The target was a bacterial plasmid stabilization protein.

Target sequence: MILKNVGSVPQTPIYLPEARNAVKKLPPAIKPSVKHGIERFINHPFDGKELVDELSSFRSIAIGKYRIIYMIIEKQRLIEIYFIGHRRDVYMSFKELLEKINKSPF

Starting binder: MKEEFKKLAEESEGMSPEQLEAFIKAAEKSLDKKYDKNVKEVREAKAKAGEDDEEAYYGFPEQAEIIMYTKNLIEILKKRKAEKEAQ

Predicted structure:
Amino acid sequence: MILKNVGSVPQTPIYLPEARNAVKKLPPAIKPSVKHGIERFINHPFDGKELVDELSSFRSIAIGKYRIIYMIIEKQRLIEIYFIGHRRDVYMSFKELLEKINKSPF
Amino acid sequence: MKEEFKKLAEESEGMSPEQLEAFIKAAEKSLDKKYDKNVKEVREAKAKAGEDDEEAYYGFPEQAEIIMYTKNLIEILKKRKAEKEAQ
Repeated sequence: MILKNVGSVPQTPIYLPEARNAVKKLPPAIKPSVKHGIERFINHPFDGKELVDELSSFRSIAIGKYRIIYMIIEKQRLIEIYFIGHRRDVYMSFKELLEKINKSPF
Repeated sequence: MKEEFKKLAEESEGMSPEQLEAFIKAAEKSLDKKYDKNVKEVREAKAKAGEDDEEAYYGFPEQAEIIMYTKNLIEILKKRKAEKEAQ
């Protein structure tokens, strides 16, 4: 009788709508490397930078010139991927998205 | 679905801080169950259809939307409770 390894349940990424659309729209030359980077980071979700101020609930991680904004839901071993964008403007764009949600939450 | 959340937010306008606290706790418990369901269904989709399936890879967009609405409702309720406690 072989006992199963206990304790290692894979992290599950869930792409929120803006992030899902962003991945689908990535240039074909870049999309595989970004997807591979995401697949690696989900095994090490706490390595991402904790954001500050109005973004303090979120983390970000760099994959090349792109940034992934996400939250860790520890109980379910779930990573909510909120936003994906180019490093140049990702944080400003995410702040604008959050303001839009605040004005129309449903 | 979003009309249901709008109605809940409207109903909360008349609630006391104690009623709002109970509502927040119920909504947080509901959120936890929604996360459980979403993770379970994504894992089942991956096992059944493989990682190339869109829902298996990205998750289920309808469930992600419901989760976001639930989180937004909780924030509204917390703000209202804080406002009423300040009065």

All structures and binding outcomes here are computed predictions, and experiments might show otherwise.

## Trial 1

Changing the binder's A to G at position 9, K to N at 46, Y to E at 57 and N to P at 72 was predicted to make binding much weaker. The variant could not be placed reliably, so only the old contacts offered clues. Binder A9 had rested against target F106, Y57 against target Y15 and K35, and N72 had hydrogen-bonded to the backbone of target P105. Glycine and proline may have unsettled the helices holding the target's tail.

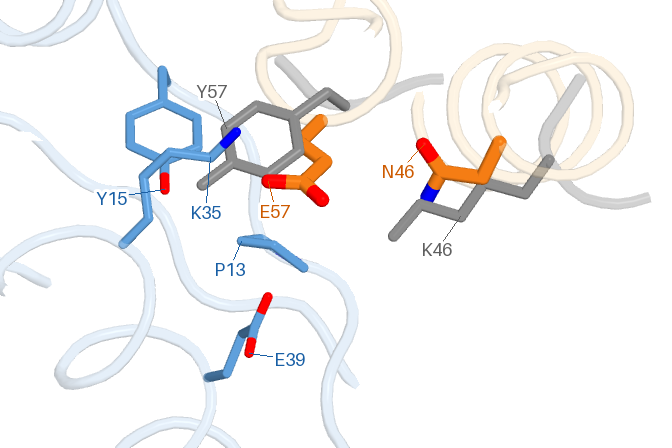
Y to E at 57 and K to N at 46 beside target P13, Y15 and K35, with old side chains gray, new ones orange and target residues blue. Each close-up shows one of several predicted models, with close polar atoms joined by dashes; the discussion ignores those that don't recur across predictions.

## Trial 2

The variant with Y to Q at position 35, D to E at 36 and K to Q at 71 was predicted to bind less strongly than the start. Binder Q35 still hydrogen-bonded to target E80, but E36 lost the hydrogen bond to target Q76. Binder Q71 gave up both the salt bridge to target E80 and the hydrogen bond to target Y82. This thinner polar network plausibly explained the decline.

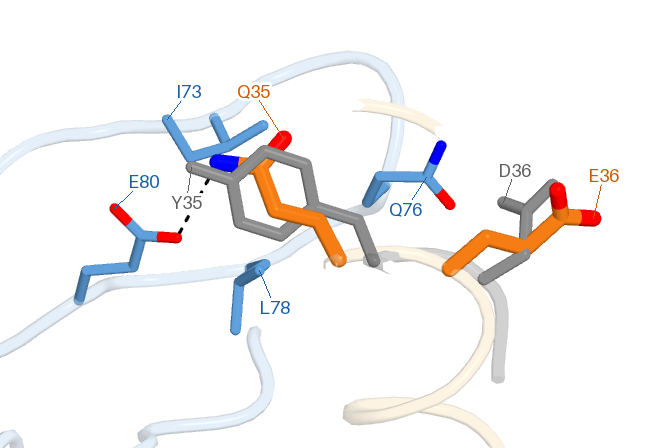
Y to Q at 35 and D to E at 36, with target I73, Q76, L78 and E80.

## Trial 3

With N to L at position 38, E to D at 54 and M to R at 68, the complex was expected to be about as stable as before. Binder L38 settled against target I14, while D54 switched salt bridges from target R20 and K24 to K31 and K35. Binder R68 traded contact with target L16 and Y82 for a salt bridge to E18. These exchanges apparently cancelled, and the start remained the current lead.

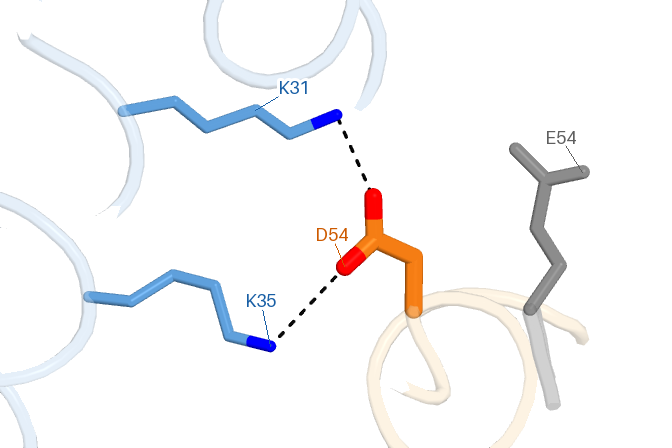
E to D at 54 near target K31 and K35, with the old binder laid onto the new pose.

## Trial 4

Changing K to R at position 2, Y to R at 35 and M to L at 68 made predicted binding stronger, and this became the current lead. Binder R35 kept the tyrosine's contacts with target I73, Q76 and L78 and formed a salt bridge with E80, which binder K71 relinquished. Arginine seemed suited to this patch, offering a long stem to hydrophobic residues and a positive tip to the acid. Binder R2 stayed on target F106, and L68 shifted to target P17. No change could be credited alone.

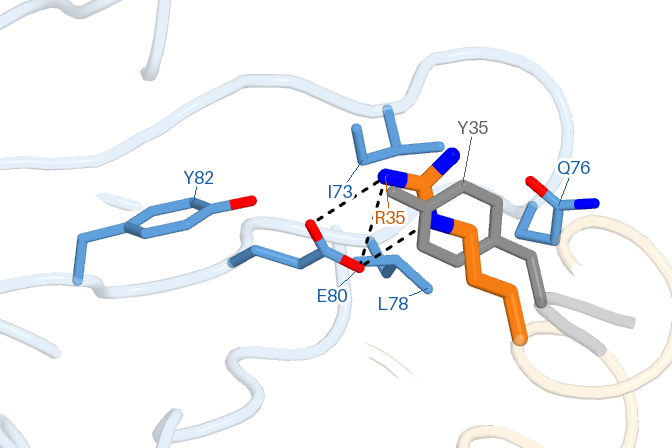
Y to R at 35 among target I73, Q76, L78, E80 and Y82.

## Trial 5

The variant with A to Q at position 9, R to F at 43, E to M at 55 and L to Y at 73 was computed to bind less strongly than the current lead. Binder R43 had hydrogen-bonded to target T12 and the R77 backbone, whereas phenylalanine found no lasting partner. Binder Q9 and Y73 still reached target F106, but binder Y69 lost it and N72 lost its hydrogen bond to target P105, suggesting crowding around the tail.

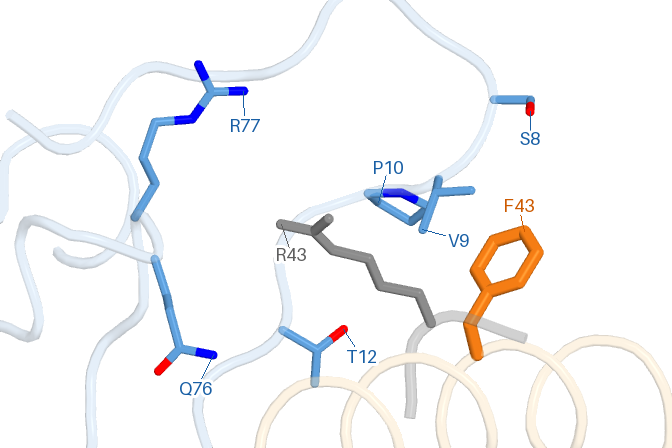
R to F at 43 near target P10, T12, Q76 and R77.

## Trial 6

Given Q to E at position 19, N to H at 38 and L to Y at 68, the modelled complex was about as stable as before, and the changes were not kept. Binder E19 lay outside the interface, and H38 preserved contact with target I14. Binder Y68 met target L16 and I101 instead of P17, so that position appeared to have room for a ring.

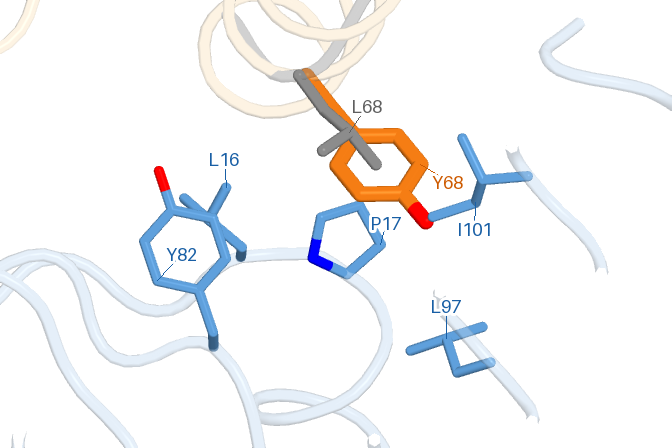
L to Y at 68 among target L16, P17, Y82 and I101.

## Trial 7

Changing R to W at position 2, Y to F at 58 and K to N at 79 was predicted to weaken binding. Binder W2 still lay against target F106, and F58 retained target Y15, R20 and V23 while adding K24 and a backbone hydrogen bond to Y15. Position 79 lost only a glancing contact. The changed sites offered little explanation, although elsewhere binder A64 left target L16 and Y69 left target F106.

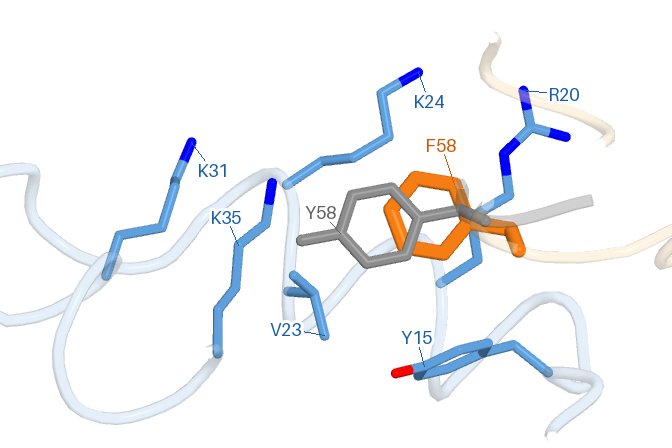
Y to F at 58 beside target Y15, R20, V23 and K24.

## Trial 8

The variant with D to N at position 36, R to Y at 43 and I to Y at 76 was expected to bind far less strongly. Binder N36 and Y43 preserved hydrogen bonds to target Q76 and T12 respectively, though the bond to the target's R77 backbone disappeared. Binder I76 had touched target P105 and F106, whereas tyrosine reached only F106. A poorer fit at the tail may have contributed, but the contacts did not explain so large a drop.

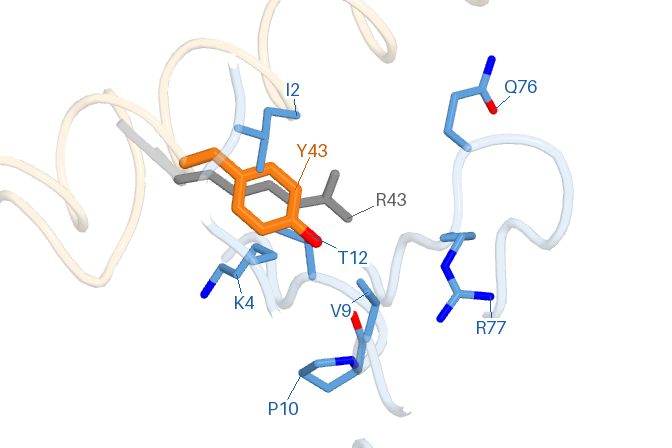
R to Y at 43 near target K4, P10, T12 and R77.

## Trial 9

With R to Y at position 35, Y to D at 57 and K to Y at 79, the complex was predicted to be less stable. Binder D57 gained a salt bridge to target K35, and Y79 made no sustained contact. The restored binder Y35 touched more of the target but offered target E80 a hydrogen bond in place of a salt bridge. Together with trial 4, this hinted that charge mattered there.

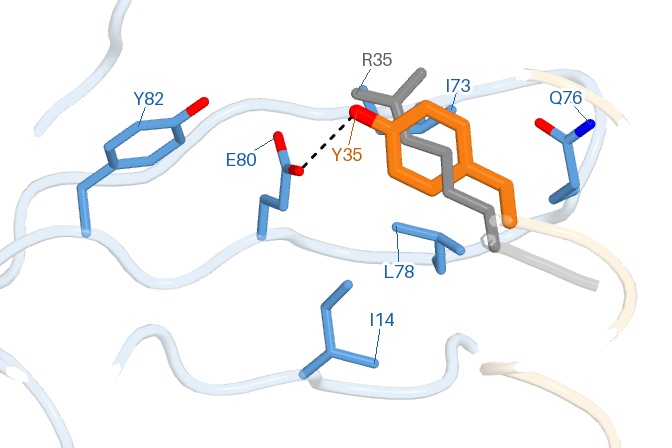
R to Y at 35 among target I14, I73, Q76, L78 and E80.

## Trial 10

Changing F to I at position 5, V to Q at 42 and G to Q at 59 left predicted binding essentially no different, and the current lead stood. Binder I5 still met target F106, suggesting that an aromatic ring was dispensable there. Binder Q42 exchanged packing against target T12 and I14 for a hydrogen bond to the P13 backbone, perhaps an even trade. Binder Q59 did not engage the target.

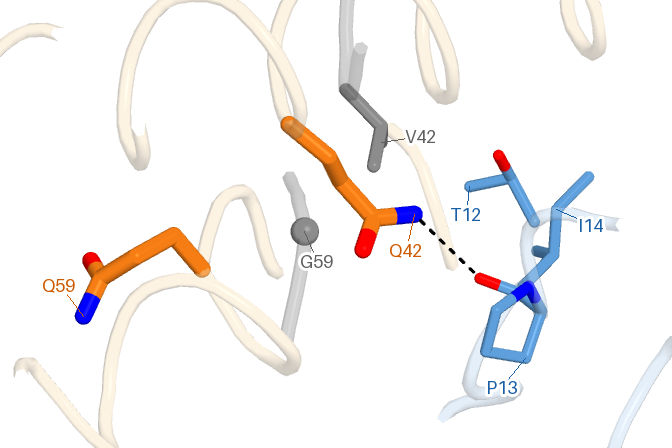
V to Q at 42 and G to Q at 59, with target T12, P13 and I14.

## Trial 11

The variant with V to A at position 39, R to Y at 43 and P to G at 61 was modelled as binding about as strongly, and was set aside. Binder A39 lost target L78, Y43 lost the arginine's hydrogen bonds, and G61 only grazed target R20. New contacts from binder R35 to target I14 and Q76 may have compensated. Losing binder R43 therefore seemed insufficient to explain trials 5 and 8.

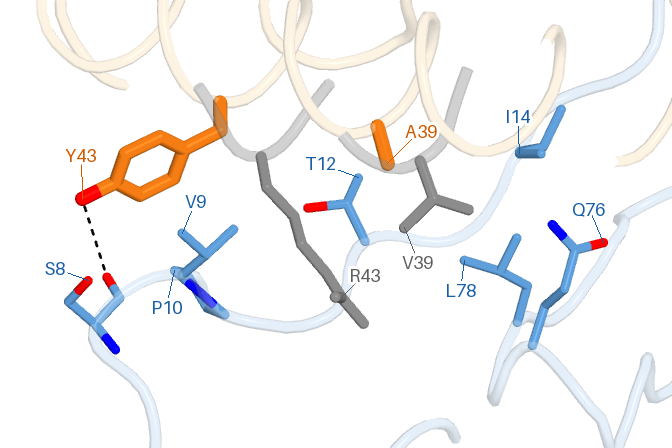
R to Y at 43 and V to A at 39 near target T12, I14, Q76 and L78.

## Trial 12

Once the binder acquired V to I at position 42, K to L at 46 and P to E at 61, the complex was expected to be more stable, and this became the current lead. Binder E61 stayed against target R20, placing an acid beside a positive side chain, though without a salt bridge. Binder I42 touched target T12 but no longer I14, and L46 had no regular partner. Binder Y58 regained its backbone hydrogen bond with target Y15, so the benefit may have been partly indirect.

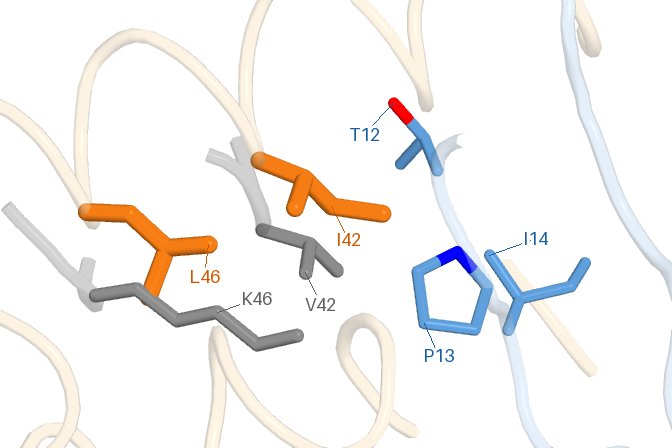
V to I at 42 and K to L at 46, with target T12, P13 and I14.

## Trial 13

Changing K to L at position 6, A to S at 64 and L to Y at 73 made computed binding much weaker. Binder S64 remained against target L16, but the cluster around target F106 came apart. Binder L6 moved to target P105, Y73 disengaged, and binder F5 and Y69 also lost the ring. As in trial 5, tyrosine at 73 may have been too bulky.

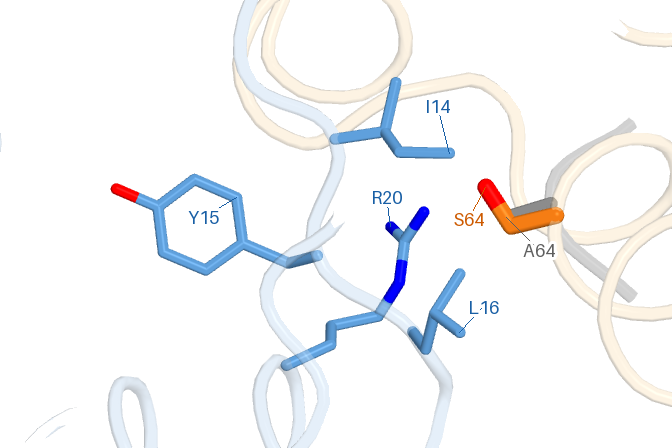
A to S at 64 beside target I14, Y15, L16 and R20.

## Trial 14

The variant with Q to E at position 19, N to A at 38, V to A at 39 and E to K at 75 was predicted to bind more strongly, and became the current lead. Binder K75 hydrogen-bonded to target N102, where glutamate had found no partner, while E19 stayed clear of the interface. The alanines only brushed the target, but binder I42 now reached target I14 and R43 bonded to the target's Q76 backbone. Small, helix-favoring residues may have let the second helix seat better.

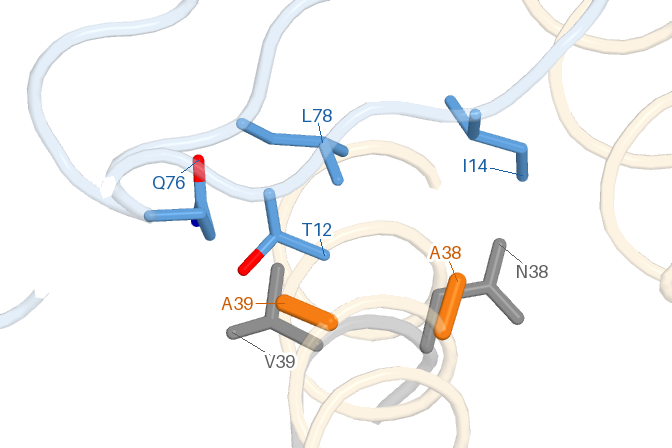
V to A at 39 and N to A at 38, with target T12, I14, Q76 and L78.

## Trial 15

With R to D at position 35, E to Y at 51, F to Y at 60 and Y to Q at 69, the complex was expected to be far less stable. No trustworthy arrangement emerged, leaving the cause uncertain. Aspartate at binder position 35 would presumably repel target E80, and glutamine at 69 removed a ring that had lain against target F106. The binder's loop residues 51 and 60 had supplied a backbone hydrogen bond to target K35 and a faint contact with target I14.

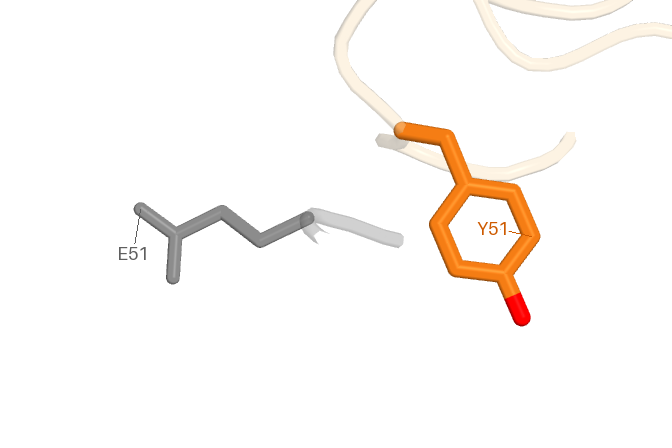
E to Y at 51, with the variant laid onto the earlier design's pose and no target residue near enough to draw.

## Trial 16

Changing E to D at position 54, E to I at 61 and N to P at 72 was predicted to weaken binding greatly. Binder D54 remained peripheral, while I61 lost the salt bridge that E61 had by now formed with target R20. Binder P72 touched target I101 and P105 but could not donate asparagine's hydrogen bond, and binder L73 left target F106. Both variants with this proline fared very poorly, consistent with distortion of the fourth helix.

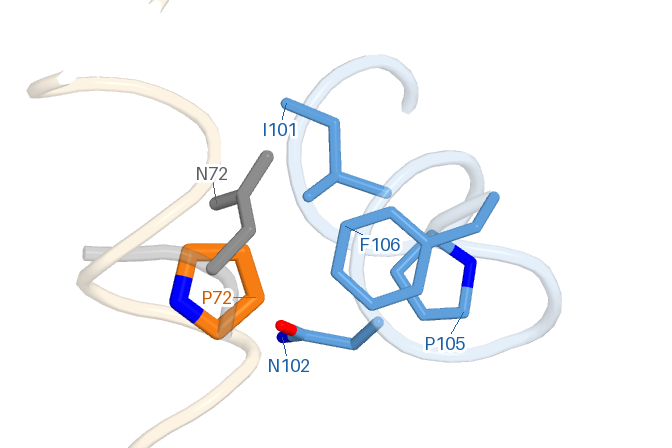
N to P at 72 near target I101, N102, P105 and F106.

## What the predictions favored

The best design came from trial 14 and also carried the changes from trials 4 and 12. It was predicted to bind far more strongly than the start, with a confidently modelled interface.

Final binder: MREEFKKLAEESEGMSPEELEAFIKAAEKSLDKKRDKAAKEIREALAKAGEDDEEAYYGFEEQAEIILYTKNLIKILKKRKAEKEAQ

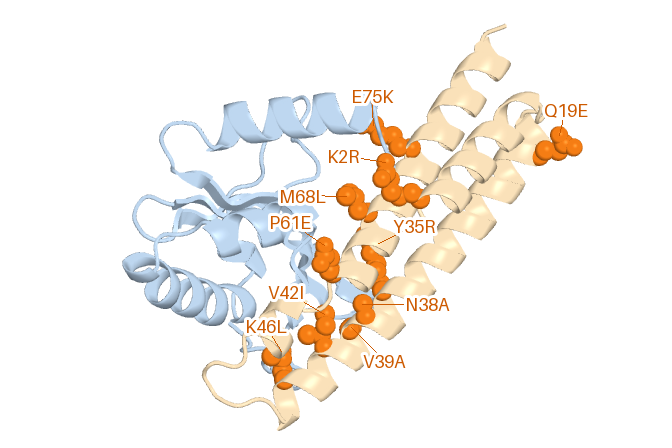
The final complex, with the target pale blue, the binder pale orange and side chains that differ from the start as orange spheres.

Because changes came in groups, individual preferences remained inferences. The predictions favored a snug cradle for target P105 and F106, built from binder R2, F5, K6, A9, Y69, L73 and I76, with hydrogen bonds from binder N72 and K75 to target P105 and N102. They also favored a long, positive side chain at binder position 35 facing target E80, acids at 32 and 36 beside target K75 and Q76, and lysine at 71 against target Y82.

Along target T12 to V23, the preferred binder offered hydrophobic residues at 42, 64 and 68, an aromatic at 58 and an acid at 61 for target R20. Alanines sufficed at binder positions 38 and 39, while 42, 43 and 68 tolerated some variety. The predictions argued against proline at 72, tyrosine at 73 or 76, and an acid at 35.